# Notebook: a helical minibinder on the GspE N-terminal domain

The surface covered here is a mixed one: greasy side chains on strands and loops, ringed by lysines, arginines and acids. It belongs to the N-terminal domain of GspE, a type II secretion system protein from a Clostridiales bacterium. The binder is a 74-residue minibinder that lays two helices and a C-terminal tail across it.

Target sequence: MPKIPVGLELVKRGVLTDTEVKKALEYQVLHPGMRLVDIIEKLGITDRKLLLEETGKIFGVEGIDIKPEDITVSITEYYPLDIAKITKAIPFAVNNGRLRVAFSRPNDEESLKKIRLLALRKRTYFRTIFYI

Starting binder sequence: GSEEILREIEYYSRQIEALQRFIAKNAGDKKAVAAGKKELRKANLKVLALLRQLLEQFKKEDKQEGGKNDDLDQ

Here is the predicted structure of the unmutated complex.
């Protein structure tokens, strides 16, 4: 599993500047428990929609800001609460035969693998939604 | 923790399903549809807020259990 420098990748994609990444990293030194992408969002450096979309592309998932109208299914229709807690992921919609699953850890390959297996057992294809 | 939030999401998700069935069943009644859609929007807003809370709670639980930040730190 490759380690991806998300800050550098976001600069390459034109999402923020080198100076802005440096500011976010400086903030992170004072708040070492915060993820860099959460700091970028918190500081308002980048439009939230753009941040989600470009971060999602880095990890090969769909990055969107989920709206109330997007929520059309219940968790228990697709898997039990215990499974949601184990995978740290929440099914919330089915679009065009694809299960949309809310997930904040697009780099967690083991959890994504479990989600894929569950979706296949329910005869649907999954699409992970990165949400900050 | 996360179990309480998940149970609340389940509760409102079931309300959303019931409201969707109500709206479909009463499609010819404009007042019933409008009332149902109003309640549906309120339930959807609640689920979205709970979903945001739950995802933040999952981030906290993962850091405590694993003790390591992920690639999103860099």
């Amino acid at each position: 599993m490759p380690k991806i420098p998300v800050g550098l990748e976001l600069v390459k994609r034109g999402v923020l500047t080198d100076t802005e990444v440096k500011k976010a990293l400086e903030y992170q030194v004072l708040h070492p428990g915060m993820r860099l992408v959460d700091i970028i969002e918190k500081l308002g450096i980048t439009d939230r929609k753009l941040l989600l979309e470009e971060t999602g592309k880095i990890f090969g998932v769909e990055g969107i800001d989920i709206k109330p109208e997007d929520i059309t299914v219940s968790i228990t229709e697709y898997y039990p609460l215990d499974i949601a807690k184990i995978t740290k992921a929440i099914p919330f919609a089915v679009n065009n035969g694809r299960l949309r699953v809310a997930f904040s850890r697009p780099n967690d390959e083991e959890s994504l693998k479990k989600i894929r297996l569950l979706a296949l057992r329910k005869r649907t294809y999954f699409r992970t939604i990165f949400y900050i | 923790g996360s179990e309480e939030i998940l149970r609340e999401i389940e509760y409102y998700s079931r309300q959303i399903e019931a409201l969707q069935r109500f709206i479909a069943k009463n499609a010819g009644d404009k007042k019933a549809v409008a009332a149902g859609k109003k309640e549906l929007r309120k339930a959807n807003l609640k689920v979205l807020a709970l979903l945001r809370q739950l995802l933040e709670q999952f981030k906290k639980e993962d850091k405590q259990e694993g003790g390591k930040n992920d690639d999103l730190d860099q």

Every structure here is modelled, and every outcome is a computed shift in binding that no experiment has checked.

In the starting model, binder helix 1 runs along target residues S74, I75 and T76 and reaches L81 and K85. Helix 2 crosses the I66–P68 loop and the greasy patch of I90, A102, F103 and Y131. The binder's tail lies near target K3, F59 and N107. Each trial below is compared with the best design so far, which at first is this starting design.

1. Trial 1 makes the mutations L6M/F58E, one on each helix. The design ranks lower, and the starting design is kept. L6 packs against target L81 and K85, while M6 keeps only K85. F58 lies against the K85 and K88 side chains; E58 hardly reaches K88 and R105. Binder R52 also loses its salt bridge with target D65. A likely reason is that glutamate, though opposite in charge to the lysines, cannot replace the broad contact of an aromatic ring.

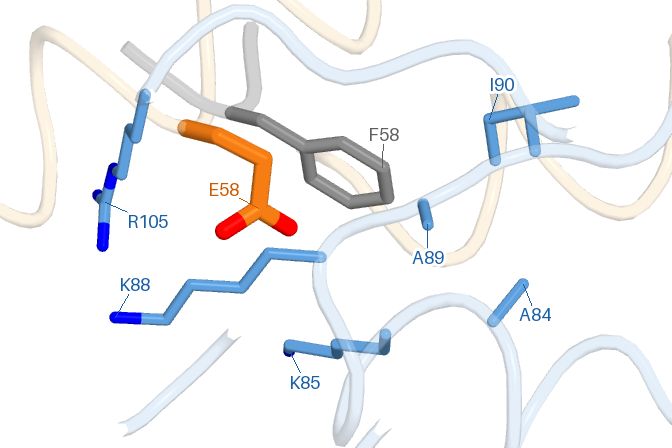
Close-up of F58E near target K85, K88 and I90, with the old side chain gray, the new one orange and the target's residues blue. The close-ups each come from a single predicted structure, whose polar contacts are dashed; the description keeps to bonds found in a majority of the models.

2. Trial 2 pairs L45M on helix 2 with D73S in the tail. The prediction puts it level with the best design so far, which stays in place. M45 still packs on target P68, as L45 does. D73 has only faint contact with the target, whereas the backbone of S73 hydrogen-bonds to Q28. Swapping one flexible greasy side chain for another probably changes little at P68.

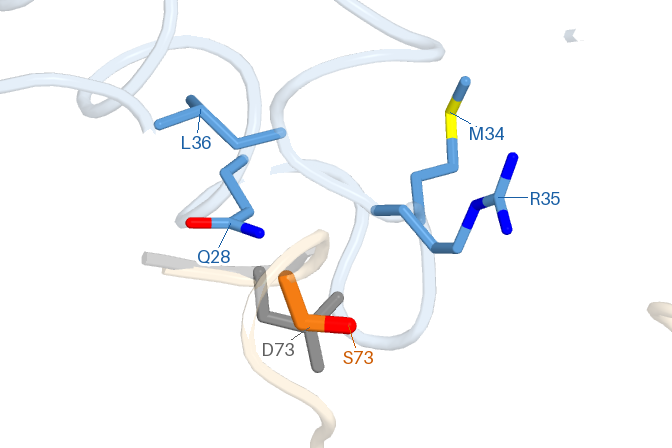
Close-up of D73S near target Q28, R35 and L36.

3. Trial 3 carries L48I/K59Q, both on helix 2. It ranks about equal, so nothing is carried forward. I48 keeps the contacts of L48 with target I66, K67 and P68 and adds I71. Q59 still touches R35 but gives up the salt bridge K59 makes with D38. Isoleucine is as greasy as leucine and similar in size, which may be why this loop accepts either.

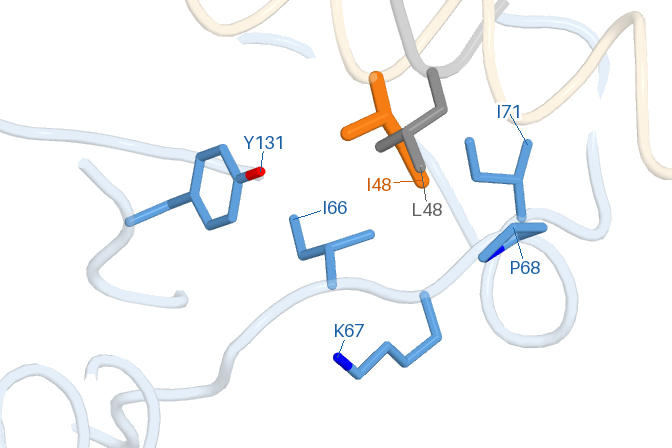
Close-up of L48I near target I66, K67, P68 and I71.

4. Trial 4 tests K59R/E61D, again on helix 2. No clear difference appears, and the best design so far is unchanged. R59 packs on target R35, a like charge, without the D38 salt bridge that K59 has. D61, one carbon shorter than E61, loses the salt bridge with K88 and has no lasting target contact. Perhaps these charge pairs at the rim contribute little to the predicted ranking.

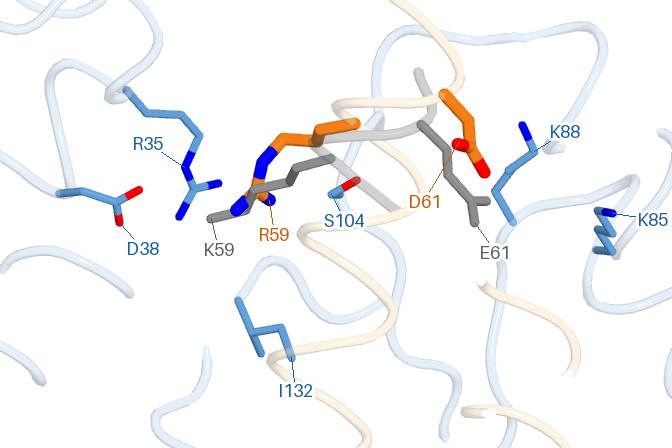
Close-up of K59R and E61D near target R35, D38, K85 and K88.

5. Trial 5 introduces R7Q/S13R on helix 1. The result is a tie, and the earlier design stays. R7 only grazes target L81, and Q7 touches nothing steadily. S13 packs on S74; the longer R13 spreads over T72, V73 and S74, its side chain hydrogen-bonding to the backbone of I71 and T72. Elsewhere, N44 loses its hydrogen bond to the backbone of P68 and D71 leaves K3, so the gains may be offset.

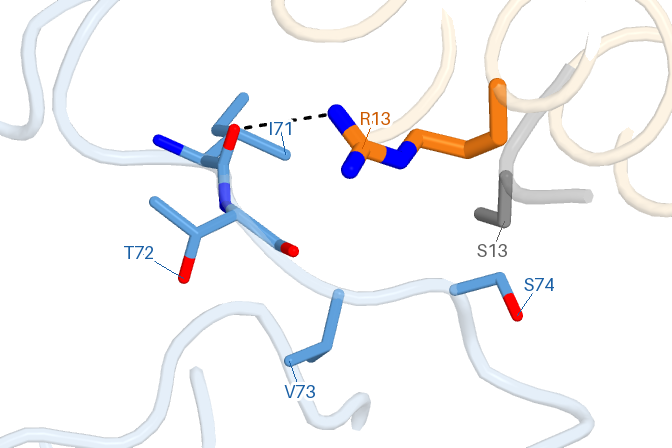
Close-up of S13R near target I71, T72, V73 and S74.

6. Trial 6 combines L48F with F58L on helix 2. This version comes out behind in the prediction and is dropped. In the best design so far, L48 packs on target I66, K67 and P68, and F58 on K85 and K88. The new model is too uncertain for its contacts to be read, so they cannot explain the drop or say which mutation matters.

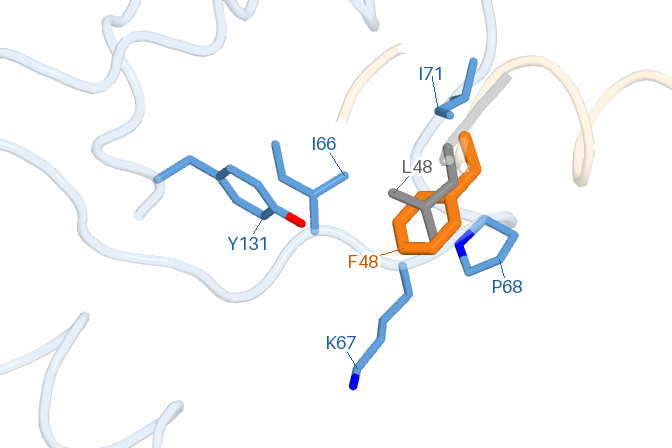
Close-up of L48F near target I66, K67, P68, I71 and Y131.

7. Trial 7 makes I9A on helix 1 together with L48I on helix 2. It ranks level, and the best design so far is retained. A9 is too small to keep I9's contact with target I75. I48 now meets I71 alone, as the binder settles slightly differently. L51 also reaches I71 and L55 reaches I90, greasy contacts that may make up for the lost ones.

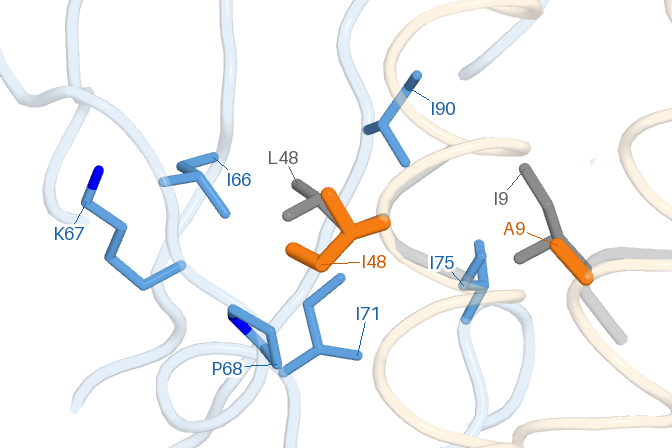
Close-up of L48I and I9A near target I66, P68, I71 and I75.

8. Trial 8 places two leucines on helix 2, R52L/F58L. The design ranks lower and is not carried forward. R52 forms a salt bridge with target D65 and packs on Y131; F58 covers K85 and K88. Leucine has neither the charge of the first nor the ring of the second, a plausible reason for the loss. The new pose is not reliable enough to test that, and the mutations cannot be separated.

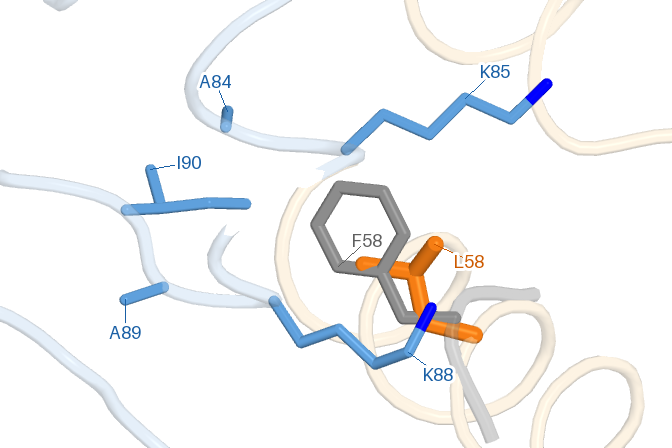
Close-up of F58L near target K85, K88 and I90.

9. Trial 9 changes two acids, E10D on helix 1 and D62N on helix 2. Its rank is essentially unchanged, and the best design so far remains. D10 packs on target L81 where E10 packs on T76. N62, being neutral, loses the salt bridge D62 makes with R105. The pose shifts, and R52 gains a hydrogen bond to the backbone of P68, while N44 loses its own there. These exchanges may roughly cancel.

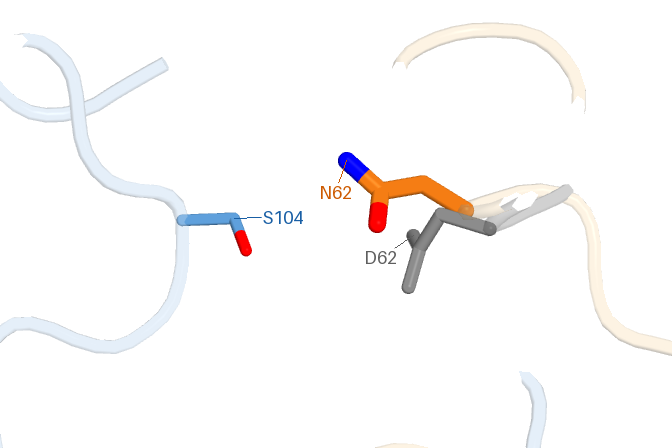
Close-up of D62N near target S104, with the old binder laid onto the new pose.

10. Trial 10 alters the tail with D71E/D73N. The prediction shows no real change, so the previous design is kept. E71 still packs on target K3 but loses D71's salt bridge with K3 and its contact with N107. N73, like D73, only brushes Q28 and L36. The tail's exact polar contacts may matter little here.

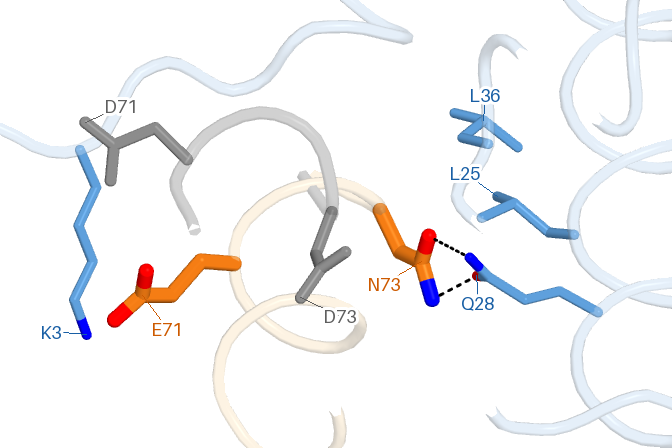
Close-up of D71E and D73N near target K3, Q28 and L36, with the old binder laid onto the new pose.

11. Trial 11 sets F58Y on helix 2 beside D70E in the tail. It matches the best design so far without replacing it. Y58 packs on target K88 and I90, where F58 packs on K85 and K88. D70 has no steady contact, and E70 only skims R105. Tyrosine keeps the aromatic ring, which probably helps it stand in for phenylalanine even as the pose shifts.

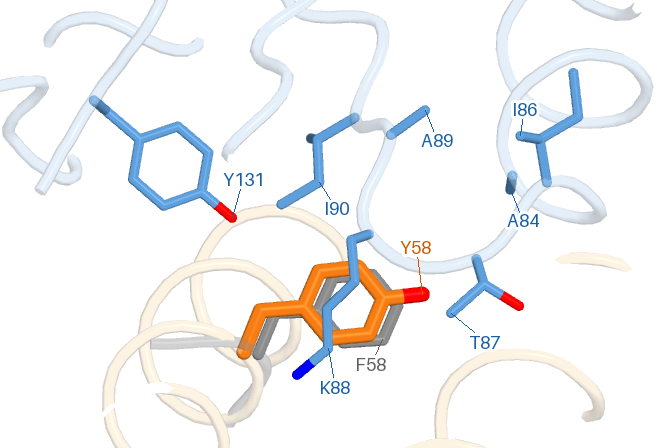
Close-up of F58Y near target K88, I90 and Y131, with the old binder laid onto the new pose.

12. Trial 12 brings L6H on helix 1 and L55G on helix 2. It falls behind in the prediction and is set aside. L6 packs on target L81 and K85, and L55 on A102, F103, S104 and Y131. Glycine has no side chain to fill that second patch, a likely part of the loss. The new pose is uncertain, however, and histidine's share is unknown.

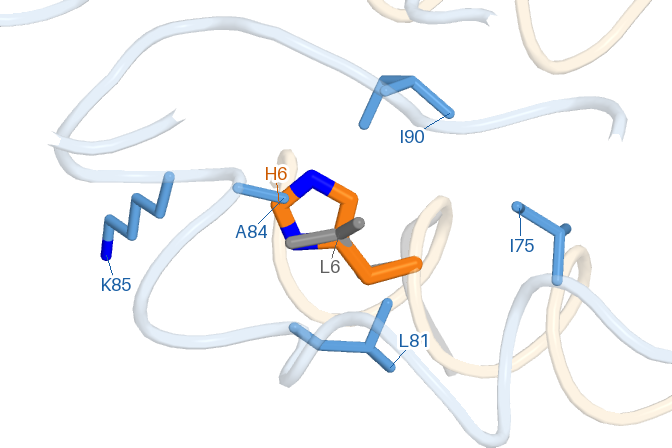
Close-up of L6H near target I75, L81, K85 and I90.

13. Trial 13 joins G36A to L55F, both on helix 2. It comes out far ahead and becomes the best design so far. Neither G36 nor A36 touches the target. F55 keeps the contacts of L55 with target A102, F103, S104 and Y131 and adds I90. The larger aromatic side chain probably covers this greasy patch more fully, though A36 could also help, for instance by steadying the helix.

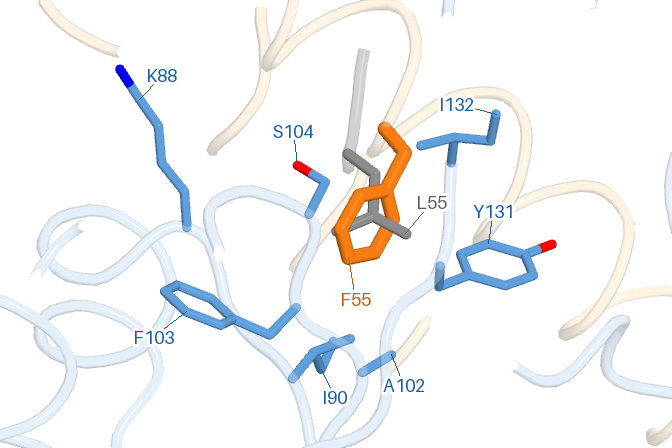
Close-up of L55F near target I90, A102, F103, S104 and Y131.

14. Trial 14, built on that design, makes E10D/Q20R on helix 1. It ranks higher and is carried forward as the new best. E10 packs on target T76 and L81; D10 keeps both and its side chain adds hydrogen bonds to T76 and to the backbone of I75 and T76. R20 packs on T72, just as Q20 does. The new polar contacts of D10 are the likelier source of the gain, but the pair is not separated.

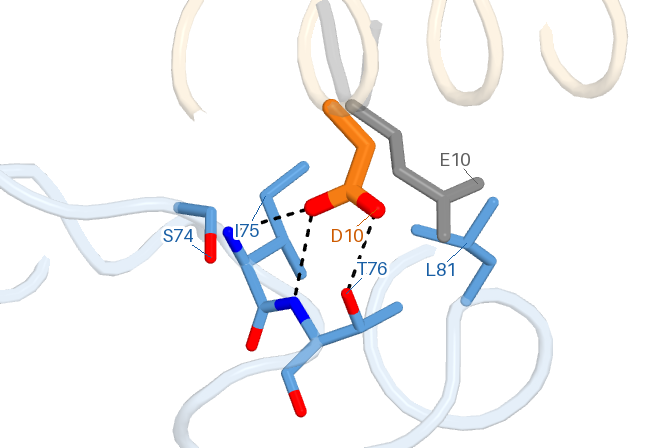
Close-up of E10D near target S74, I75, T76 and L81.

15. Trial 15 reverses one of those mutations and adds another, D10E/N44Q. The design drops far down the ranking, and the best so far stands. E10 forms a salt bridge with target K85 but loses D10's hydrogen bonds around I75 and T76. Q44 no longer makes N44's hydrogen bond to the backbone of P68. Both new side chains are one carbon longer, which may carry their polar ends out of place; the pose shifts too, so blame cannot be divided.

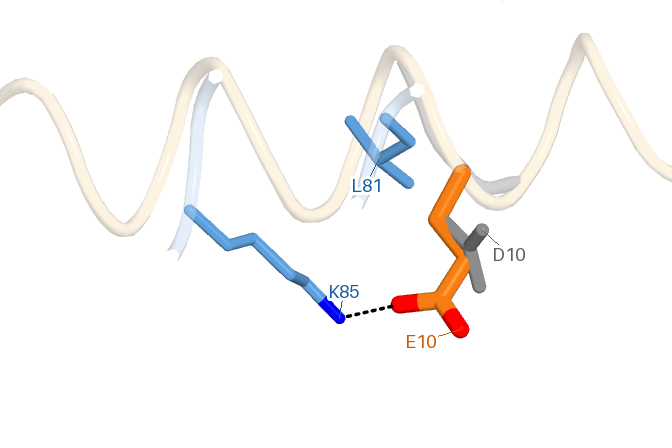
Close-up of D10E near target L81 and K85, with the old binder laid onto the new pose.

16. Trial 16 puts L51M/R52W at neighboring positions on helix 2. It ranks far lower and is rejected. L51 packs on target I90 and Y131, but M51 lands on I71, S74 and I75. W52 spreads over I66, K67, P68 and I71, giving up R52's salt bridge with D65. The pose moves and D10 loses its hydrogen bonds to I75 and T76. Tryptophan is bulky and uncharged, so it probably cannot fill arginine's role beside D65.

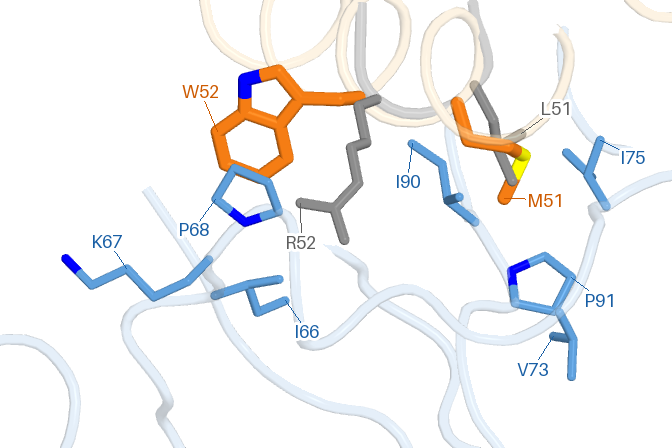
Close-up of L51M and R52W near target I66, P68, I75 and I90, with the old binder laid onto the new pose.

17. Trial 17 tries F55L/D62N on helix 2. It comes out behind, leaving the best design in place. L55 keeps target I90 but trades A102, F103, S104 and Y131 for I66 and I71. N62 hydrogen-bonds to S104 but loses D62's salt bridges with K88 and R105. The binder adopts a different pose. Leucine's smaller, non-aromatic side chain may hold the patch less well, although D62N could contribute.

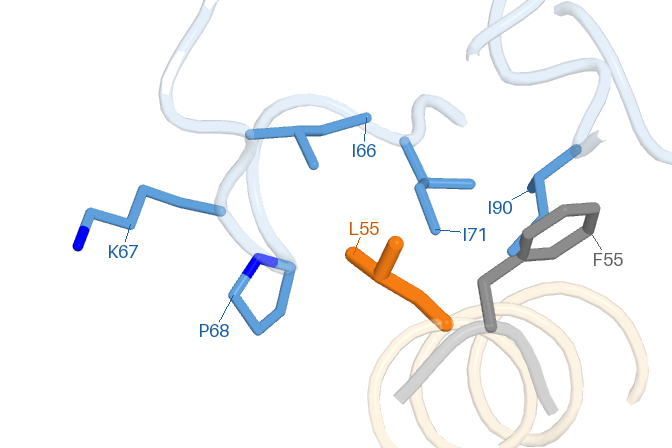
Close-up of F55L near target I66, P68, I71 and I90, with the old binder laid onto the new pose.

The best design overall is the one from trial 14, which carries E10D/Q20R/G36A/L55F relative to the start and ranks far above it in the prediction.

Final binder sequence: GSEEILREIDYYSRQIEALRRFIAKNAGDKKAVAAAKKELRKANLKVLALLRQLFEQFKKEDKQEGGKNDDLDQ

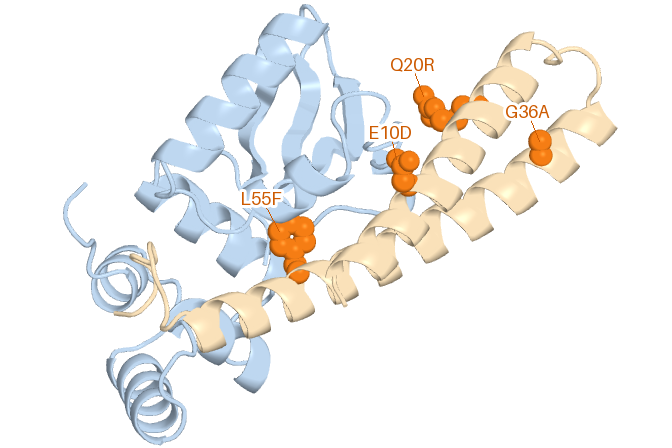
The whole final complex, with the target pale blue, the binder pale orange and the side chains that differ from the start shown as orange spheres.

What this target wants, as far as the predictions favor anything, is a greasy center on helix 2 with well-placed polar contacts beside it. Position 55 faces I90, A102, F103 and Y131, and phenylalanine looks best there; leucine and glycine appear in lower-ranked designs, always with a partner mutation. Position 58, over K88 and its neighbors, seems to need an aromatic ring: tyrosine holds level, while the designs with leucine or glutamate rank lower. Position 48 accepts leucine or isoleucine against the I66–P68 loop.

Among the polar positions, arginine at 52 is the safer choice beside D65, since the designs with leucine or tryptophan there fall behind. Aspartate at 10 suits the I75–T76 stretch in the final setting, though it brought no gain in trial 9. Asparagine at 44 is worth keeping for its hydrogen bond to P68, with the caution that its only replacement was tested alongside D10E.

The rim is more forgiving. Changes at 59, 61, 71 and 73 leave the ranking about level, even where a salt bridge disappears. The main things to avoid are shrinking position 55, removing the ring at 58 and giving up the positive charge at 52. Since every trial changes two residues at once, each of these lessons is a lead to test singly.